# Interface substitutions in a minibinder against a HicA family toxin

Target, a type II toxin-antitoxin system HicA family toxin from Thermus thermophilus: MPLRRRGASRHSPALRPRGGPYPVRLPCDLTGEELVQRLARLGYRVERQTGSHVRMTWEGPSGPHAITIPLHRPLKVGTLAGILKAVAEARGIDRKELQQLLDL

Starting design, a 71-residue minibinder: SEYERLIREAERLARERGFSEEQVRELAELLRKMARDSEGAFRFLYRYVLLKVRKGAKPEEVVEIARRFAQ

The predicted pose of the binder on its target:
């Protein structure tokens, strides 16, 4: 098949910021300590801290929930996503709503 | 105190969003129940209720959510 269109020669960076909603944009600069503080405002309590990790707990209708927050500066986005998924499931709320409650 | 101030704010918002007086009363009682349980339980339900009300959730849905959390 012959090429009909000349690919435009462009020198713009290959990465271009696209306007448009990021469906679940997570910050890449949130620290573990900041996440601990935000979860505490939602009622998680710090149970203990061991070095670079904080264990937080919350008692819910379905039983206790505990989660461990690494005190990385910053948290990797994948780690943050996993924590949010676990909290949303334990609290029975939508993950997007959880992000709003945490100001993320 | 502080819990009652926050509960009054939730009541005001619910009235603004068309909750009946009975729904407002039940919501406030459920929030008071959570405050007796623990500060953390109250903080979560309060913030979640406010979020749902601000997003326009139906009053019946919000009250049912509060009932489930306040068991």
């Amino acid at each position: 098949m012959p090429l009909r269109r000349r690919g435009a020669s462009r020198h713009s960076p290959a990465l271009r910021p696209r306007g448009g909603p990021y469906p679940v944009r997570l910050p890449c600069d949130l620290t573990g300590e900041e996440l601990v503080q935000r979860l505490a405002r939602l009622g998680y309590r710090v149970e203990r801290q061991t070095g670079s990790h904080v264990r937080m707990t919350w008692e819910g209708p379905s039983g206790p929930h505990a989660i461990t927050i690494p005190l990385h500066r910053p948290l990797k986005v994948g780690t943050l996503a996993g924590i949010l998924k676990a909290v949303a499931e334990a609290r029975g709320i939508d993950r997007k709503e959880l992000q709003q409650l945490l100001d993320l | 105190s502080e819990y009652e101030r926050l509960i009054r704010e939730a009541e005001r918002l619910a009235r603004e969003r068309g909750f009946s007086e009975e729904q407002v009363r039940e919501l406030a009682e459920l929030l008071r129940k959570m405050a007796r349980d623990s500060e953390g339980a109250f903080r979560f339900l309060y913030r979640y209720v406010l979020l749902k009300v601000r997003k326009g959730a139906k009053p019946e849905e919000v009250v049912e959510i509060a009932r489930r959390f306040a068991q």

The starting design rests its third helix against a site that combines the target's hydrophobic Leu42, Ile93 and Leu101 with its charged or polar Arg41, Arg91, Glu97 and Gln100. Most of these residues lie in helices, while Ile93 sits in a loop. All structures and binding outcomes described here are computed by a structure prediction model, not measured. Each round makes one binder substitution in the best design so far.

## 1. Lys52→Glu

Lys52, in binder helix 3, forms a salt bridge with target Glu97. Replacing it with glutamate gives a large predicted loss, and the variant cannot be placed reliably on the target. The reversal probably turns attraction into repulsion between two carboxylates.

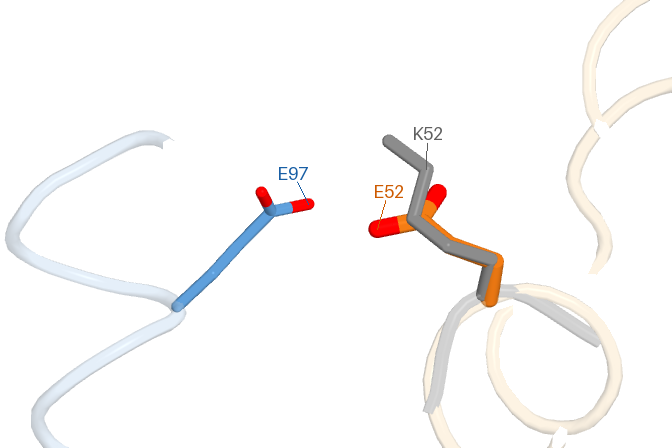
Lys52→Glu overlaid on the earlier design's pose, with the old side chain in gray, the new one in orange and target Glu97 in blue. In every panel, a dashed line is a polar contact in that particular model; the description keeps to bonds found in a majority of the models.

## 2. Lys52→Ala

The same lysine, the partner of target Glu97, is shortened to alanine. This is predicted to be severely damaging, again with no dependable binding arrangement. Alanine introduces no repulsion, so losing the lysine and its salt bridge appears sufficient to disrupt the interface. Lys52 stays.

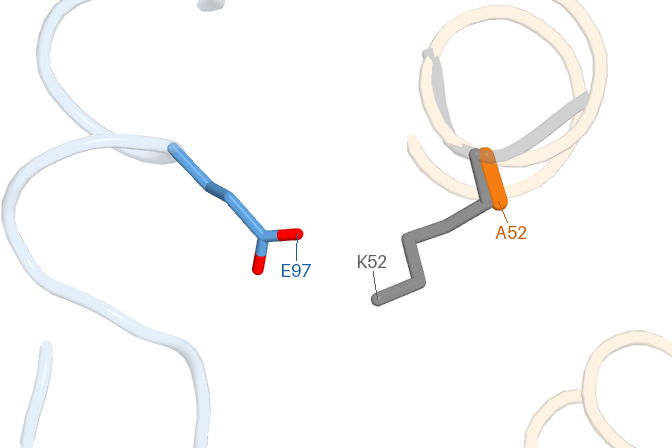
Lys52→Ala overlaid on the earlier design's pose, beside target Glu97.

## 3. Arg47→His

Arg47 in binder helix 3 holds its positive charge close to that of target Arg41. Histidine here is computed to be favorable and is carried forward. Its ring lies against target Arg41 and Leu42. Being mostly neutral, histidine probably relieves the repulsion while offering a flat surface for packing.

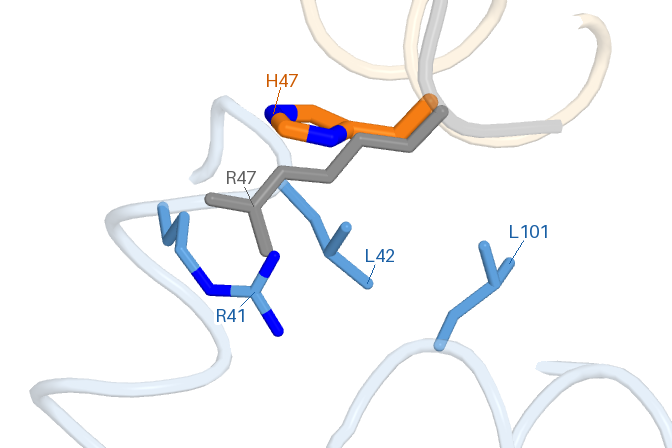
Arg47→His with target Arg41, Leu42 and Leu101.

## 4. Asp37→Val

Valine replaces Asp37, a residue of binder helix 2 with no consistent target contact. The substitution is predicted to be tolerated, without a gain, and is not kept. Valine reaches the target loop at Gly60 and Pro61, but that contact seems to add little in this design.

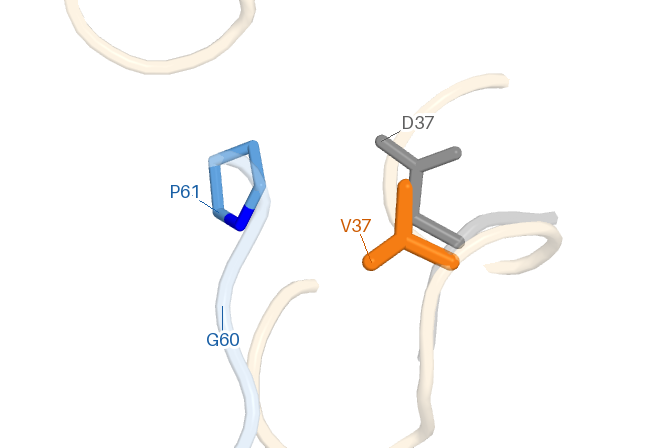
Asp37→Val with target Gly60 and Pro61.

## 5. Arg43→Met

Binder Arg43, in helix 3, rests against target Gly43. Exchanging it for methionine leaves predicted binding essentially unchanged, so arginine remains. Methionine only grazes target Arg41, Leu42 and Gly43, and the result suggests that a positive charge matters little at this position.

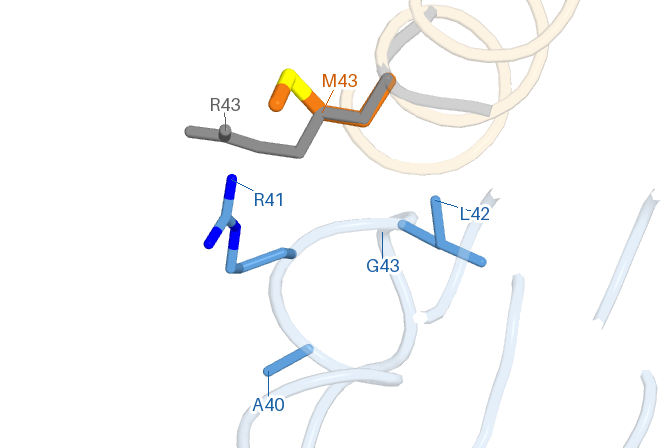
Arg43→Met with target Ala40, Arg41, Leu42 and Gly43.

## 6. His47→Thr

The binder histidine that lies against target Arg41 and Leu42 becomes threonine. A large predicted loss follows, and histidine is retained. The variant has no well-defined position on the target. Threonine also avoids a like charge, so neutrality alone seems insufficient, and the side chain may be too short to replace the ring.

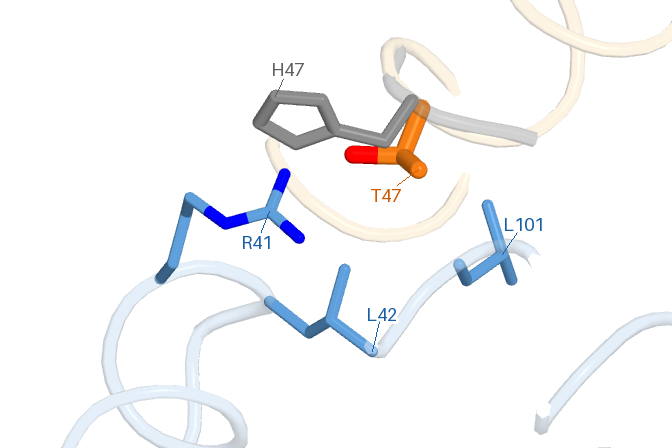
His47→Thr overlaid on the earlier design's pose, with target Arg41, Leu42 and Leu101.

## 7. Tyr48→Lys

Tyr48 in binder helix 3 contacts target Ile93 and Glu97 and forms a hydrogen bond to the latter. Lysine in its place is computed to be strongly unfavorable, and no reliable complex emerges. Although lysine could in principle pair with Glu97, its flexible chain probably cannot reproduce the packing of an aromatic ring. Tyr48 stays.

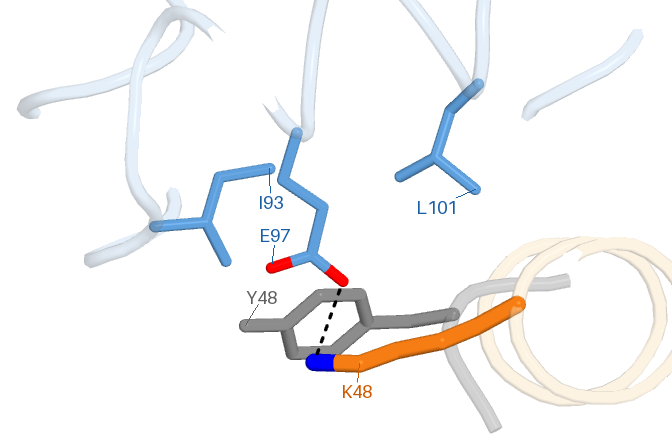
Tyr48→Lys with target Ile93, Glu97 and Leu101.

## 8. His47→Val

Binder His47, still against target Arg41 and Leu42, is changed to valine. The substitution is predicted to be severely damaging and is dropped, with the binding geometry left uncertain. Valine and threonine are both short and branched at the β-carbon. Their shared outcome points to reach or shape more than polarity, and such branching may also suit the helix poorly.

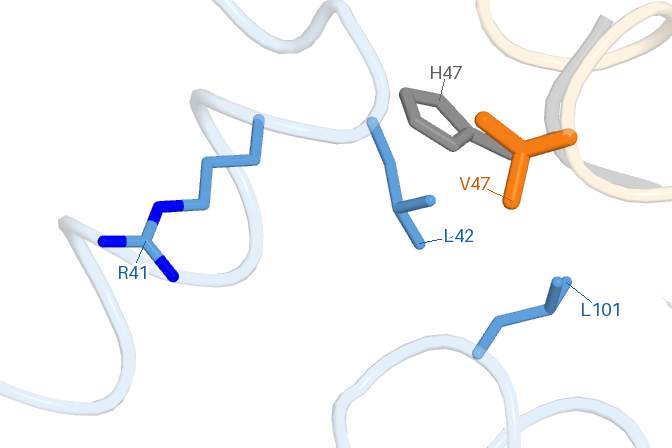
His47→Val with target Arg41, Leu42 and Leu101.

## 9. Leu51→Phe

Leu51 in binder helix 3 meets the target's last helix at Glu97, Gln100 and Leu101. Phenylalanine here brings a predicted loss, so leucine remains. The ring touches the same residues, and binder Tyr48 gains a contact with target Leu101. The contacts do not explain the loss, though the bulkier ring may fit less comfortably.

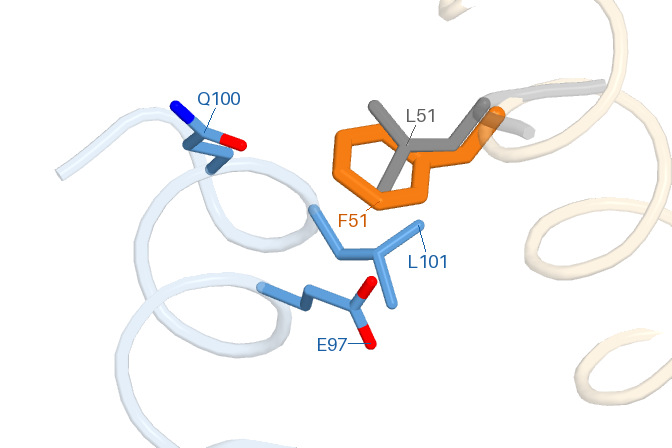
Leu51→Phe with target Glu97, Gln100 and Leu101.

## 10. Ile65→Lys

Ile65, in binder helix 4, makes no lasting contact with the target. Its replacement by lysine is predicted to be advantageous and joins His47 in the best design so far. Lysine donates a hydrogen bond to the backbone of target Gly92, and binder Phe69 now meets target Trp58. The long side chain and its terminal amine probably help bring helix 4 into the interface.

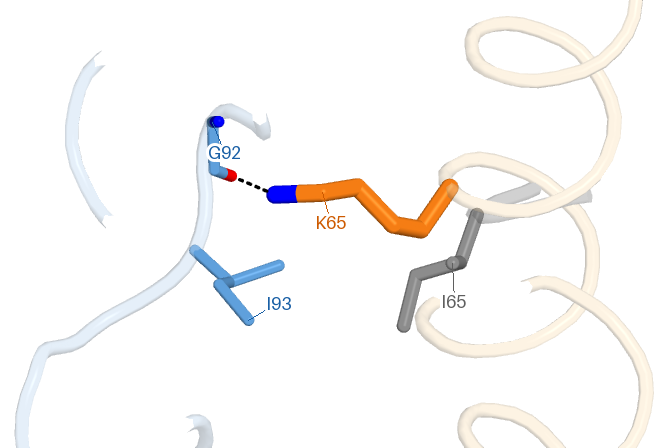
Ile65→Lys with target Gly92 and Ile93.

## 11. Phe69→Met

Methionine replaces Phe69, the residue of binder helix 4 that touches target Trp58. The result is a large predicted gain, and the substitution is kept.

Met69 settles against target Ile93, while Trp58 gains a hydrogen bond with the backbone of binder Gly40 and a contact with binder Ala41. Binder Asp37 also reaches target Gly60. A plausible reading is that the slimmer, flexible methionine leaves room for the start of binder helix 3 to close against the target strand.

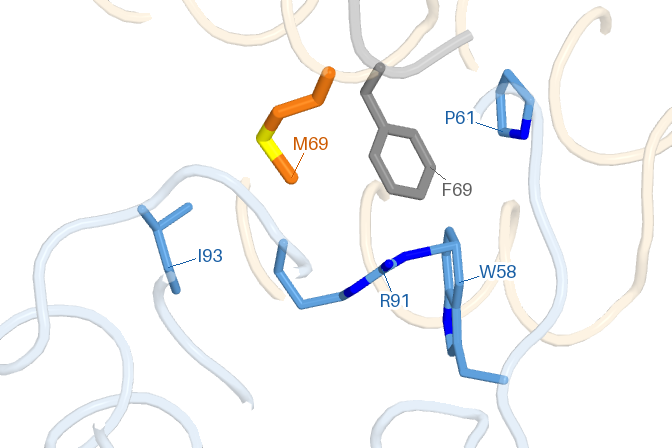
Phe69→Met with target Trp58, Pro61, Arg91 and Ile93.

## 12. Asp37→Ala

Binder Asp37, which now lies against target Gly60 and Pro61, is trimmed to alanine. The change is computed to be neutral and is not adopted. Alanine keeps both loop contacts, and binder Lys33, Met34 and Arg43 gain contacts with target Pro61, Trp58 and Leu42, respectively. However, binder Lys65 loses its hydrogen bond to target Gly92, so the effects may cancel.

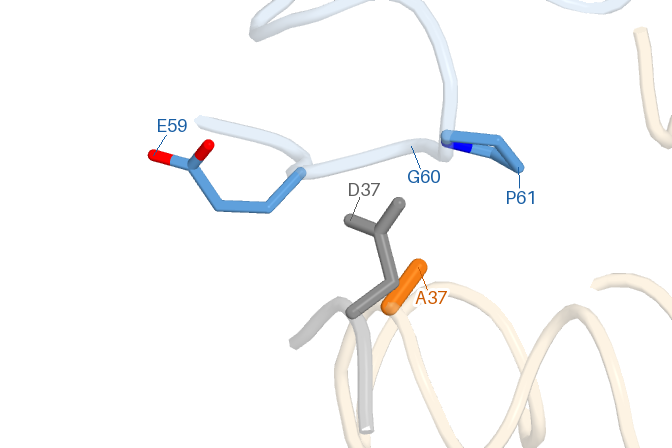
Asp37→Ala with target Glu59, Gly60 and Pro61.

## 13. Leu51→Phe

Phenylalanine again replaces binder Leu51, which contacts target Gln100 and Leu101 in the design carrying Lys65 and Met69. It is computed to be strongly unfavorable, and leucine stays. The ring keeps both contacts and adds target Glu97, but binder Phe44 loses its contact with target Leu101. Extra bulk at position 51 may disturb neighboring packing, a reading that fits both rounds with this substitution.

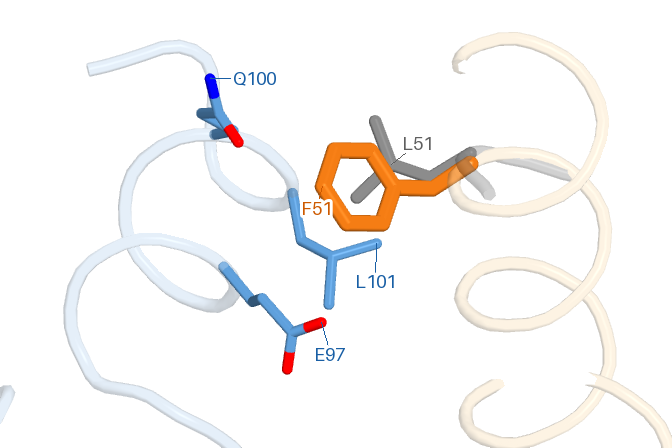
Leu51→Phe beside target Glu97, Gln100 and Leu101.

## 14. Lys65→Arg

Binder Lys65 hydrogen-bonds to the backbone of target Gly92 and leans on target Ile93. Arginine at this position is predicted to be damaging, so lysine is retained. Arginine preserves the hydrogen bond and trades the Ile93 contact for a salt bridge with target Glu97. These contacts offer no clear explanation, although the broader guanidinium group may be harder to accommodate.

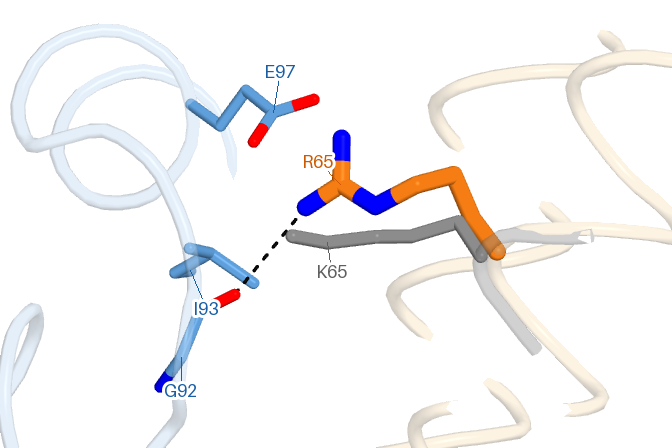
Lys65→Arg with target Gly92, Ile93 and Glu97.

## 15. Asp37→Val

Valine is substituted for binder Asp37 again, this time with the aspartate already against target Gly60 and Pro61. The round yields a predicted gain, and Val37 is carried forward. Valine keeps the loop contacts, and binder Lys65 gains a salt bridge with target Glu97.

The contrast with round 4 suggests that a hydrophobic side chain helps once the rest of the binder holds this position near the loop. Alanine, in round 12, may have been too small to give the same benefit.

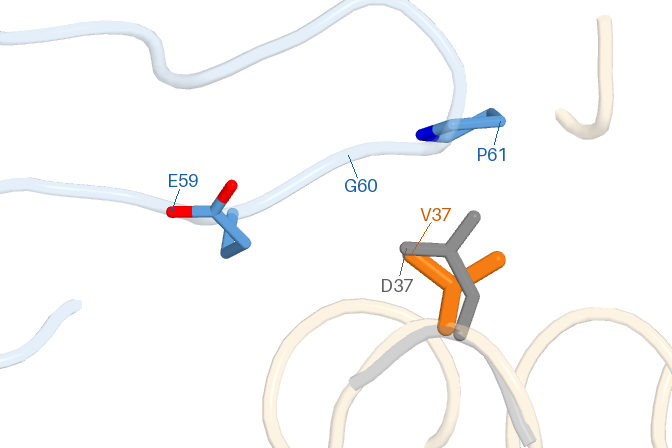
Asp37→Val with target Glu59, Gly60 and Pro61.

## 16. Val37→Tyr

Binder Val37, against target Gly60 and Pro61, is enlarged to tyrosine. This is predicted to be tolerated but offers no gain, so valine stays. Tyrosine covers the same loop residues, while target Trp58 gains a contact with binder Met34 and loses one with binder Phe44. The position appears open enough to accept a large ring without rewarding it.

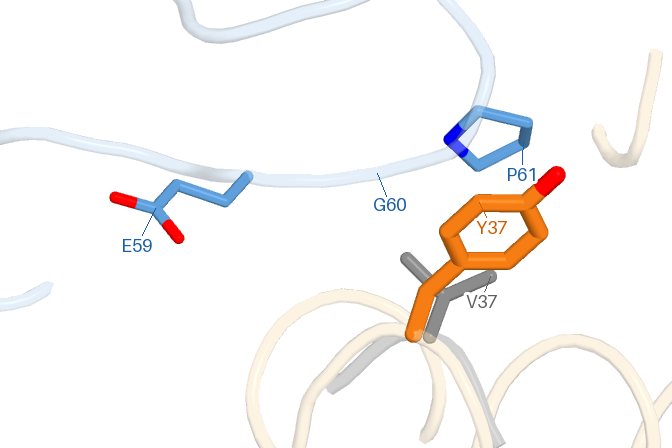
Val37→Tyr with target Glu59, Gly60 and Pro61.

## The best design and what the target favors

The best design overall comes from round 15. It carries Arg47→His, Ile65→Lys, Phe69→Met and Asp37→Val, which together give a large predicted gain over the start and a confidently modelled interface.

Final design: SEYERLIREAERLARERGFSEEQVRELAELLRKMARVSEGAFRFLYHYVLLKVRKGAKPEEVVEKARRMAQ

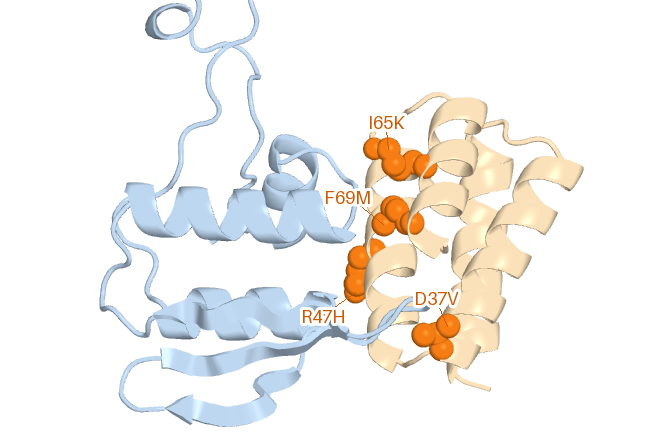
The final complex, with the target in pale blue, the binder in pale orange and the side chains that differ from the start as orange spheres.

The predictions favor an interface centered on binder helix 3. Phe44, which is never varied, contacts target Leu42, Trp58, Arg91, Ile93 and Leu101. Along the same helix, the preferred residues are a histidine at 47 against target Leu42, a tyrosine at 48 spanning target Ile93 and Glu97, a leucine at 51 against target Gln100 and Leu101, and a lysine at 52 paired with target Glu97.

Around this core, the predictions favor lysine at binder position 65, also paired with Glu97, and a flexible methionine at 69 against target Ile93. With those in place, valine or tyrosine at 37 suits the target's Gly60–Pro61 loop. Binder position 43 accepts either arginine or methionine in the design where they are compared.

The changes to avoid, according to the predictions, are removing or reversing the charge at 52, exchanging the ring at 48 for lysine, and placing a short β-branched residue at 47, where arginine is also less favorable than histidine. Phenylalanine at 51 and arginine at 65 are computed to be unfavorable even though each brings a new contact, which suggests that fit matters more here than added contact.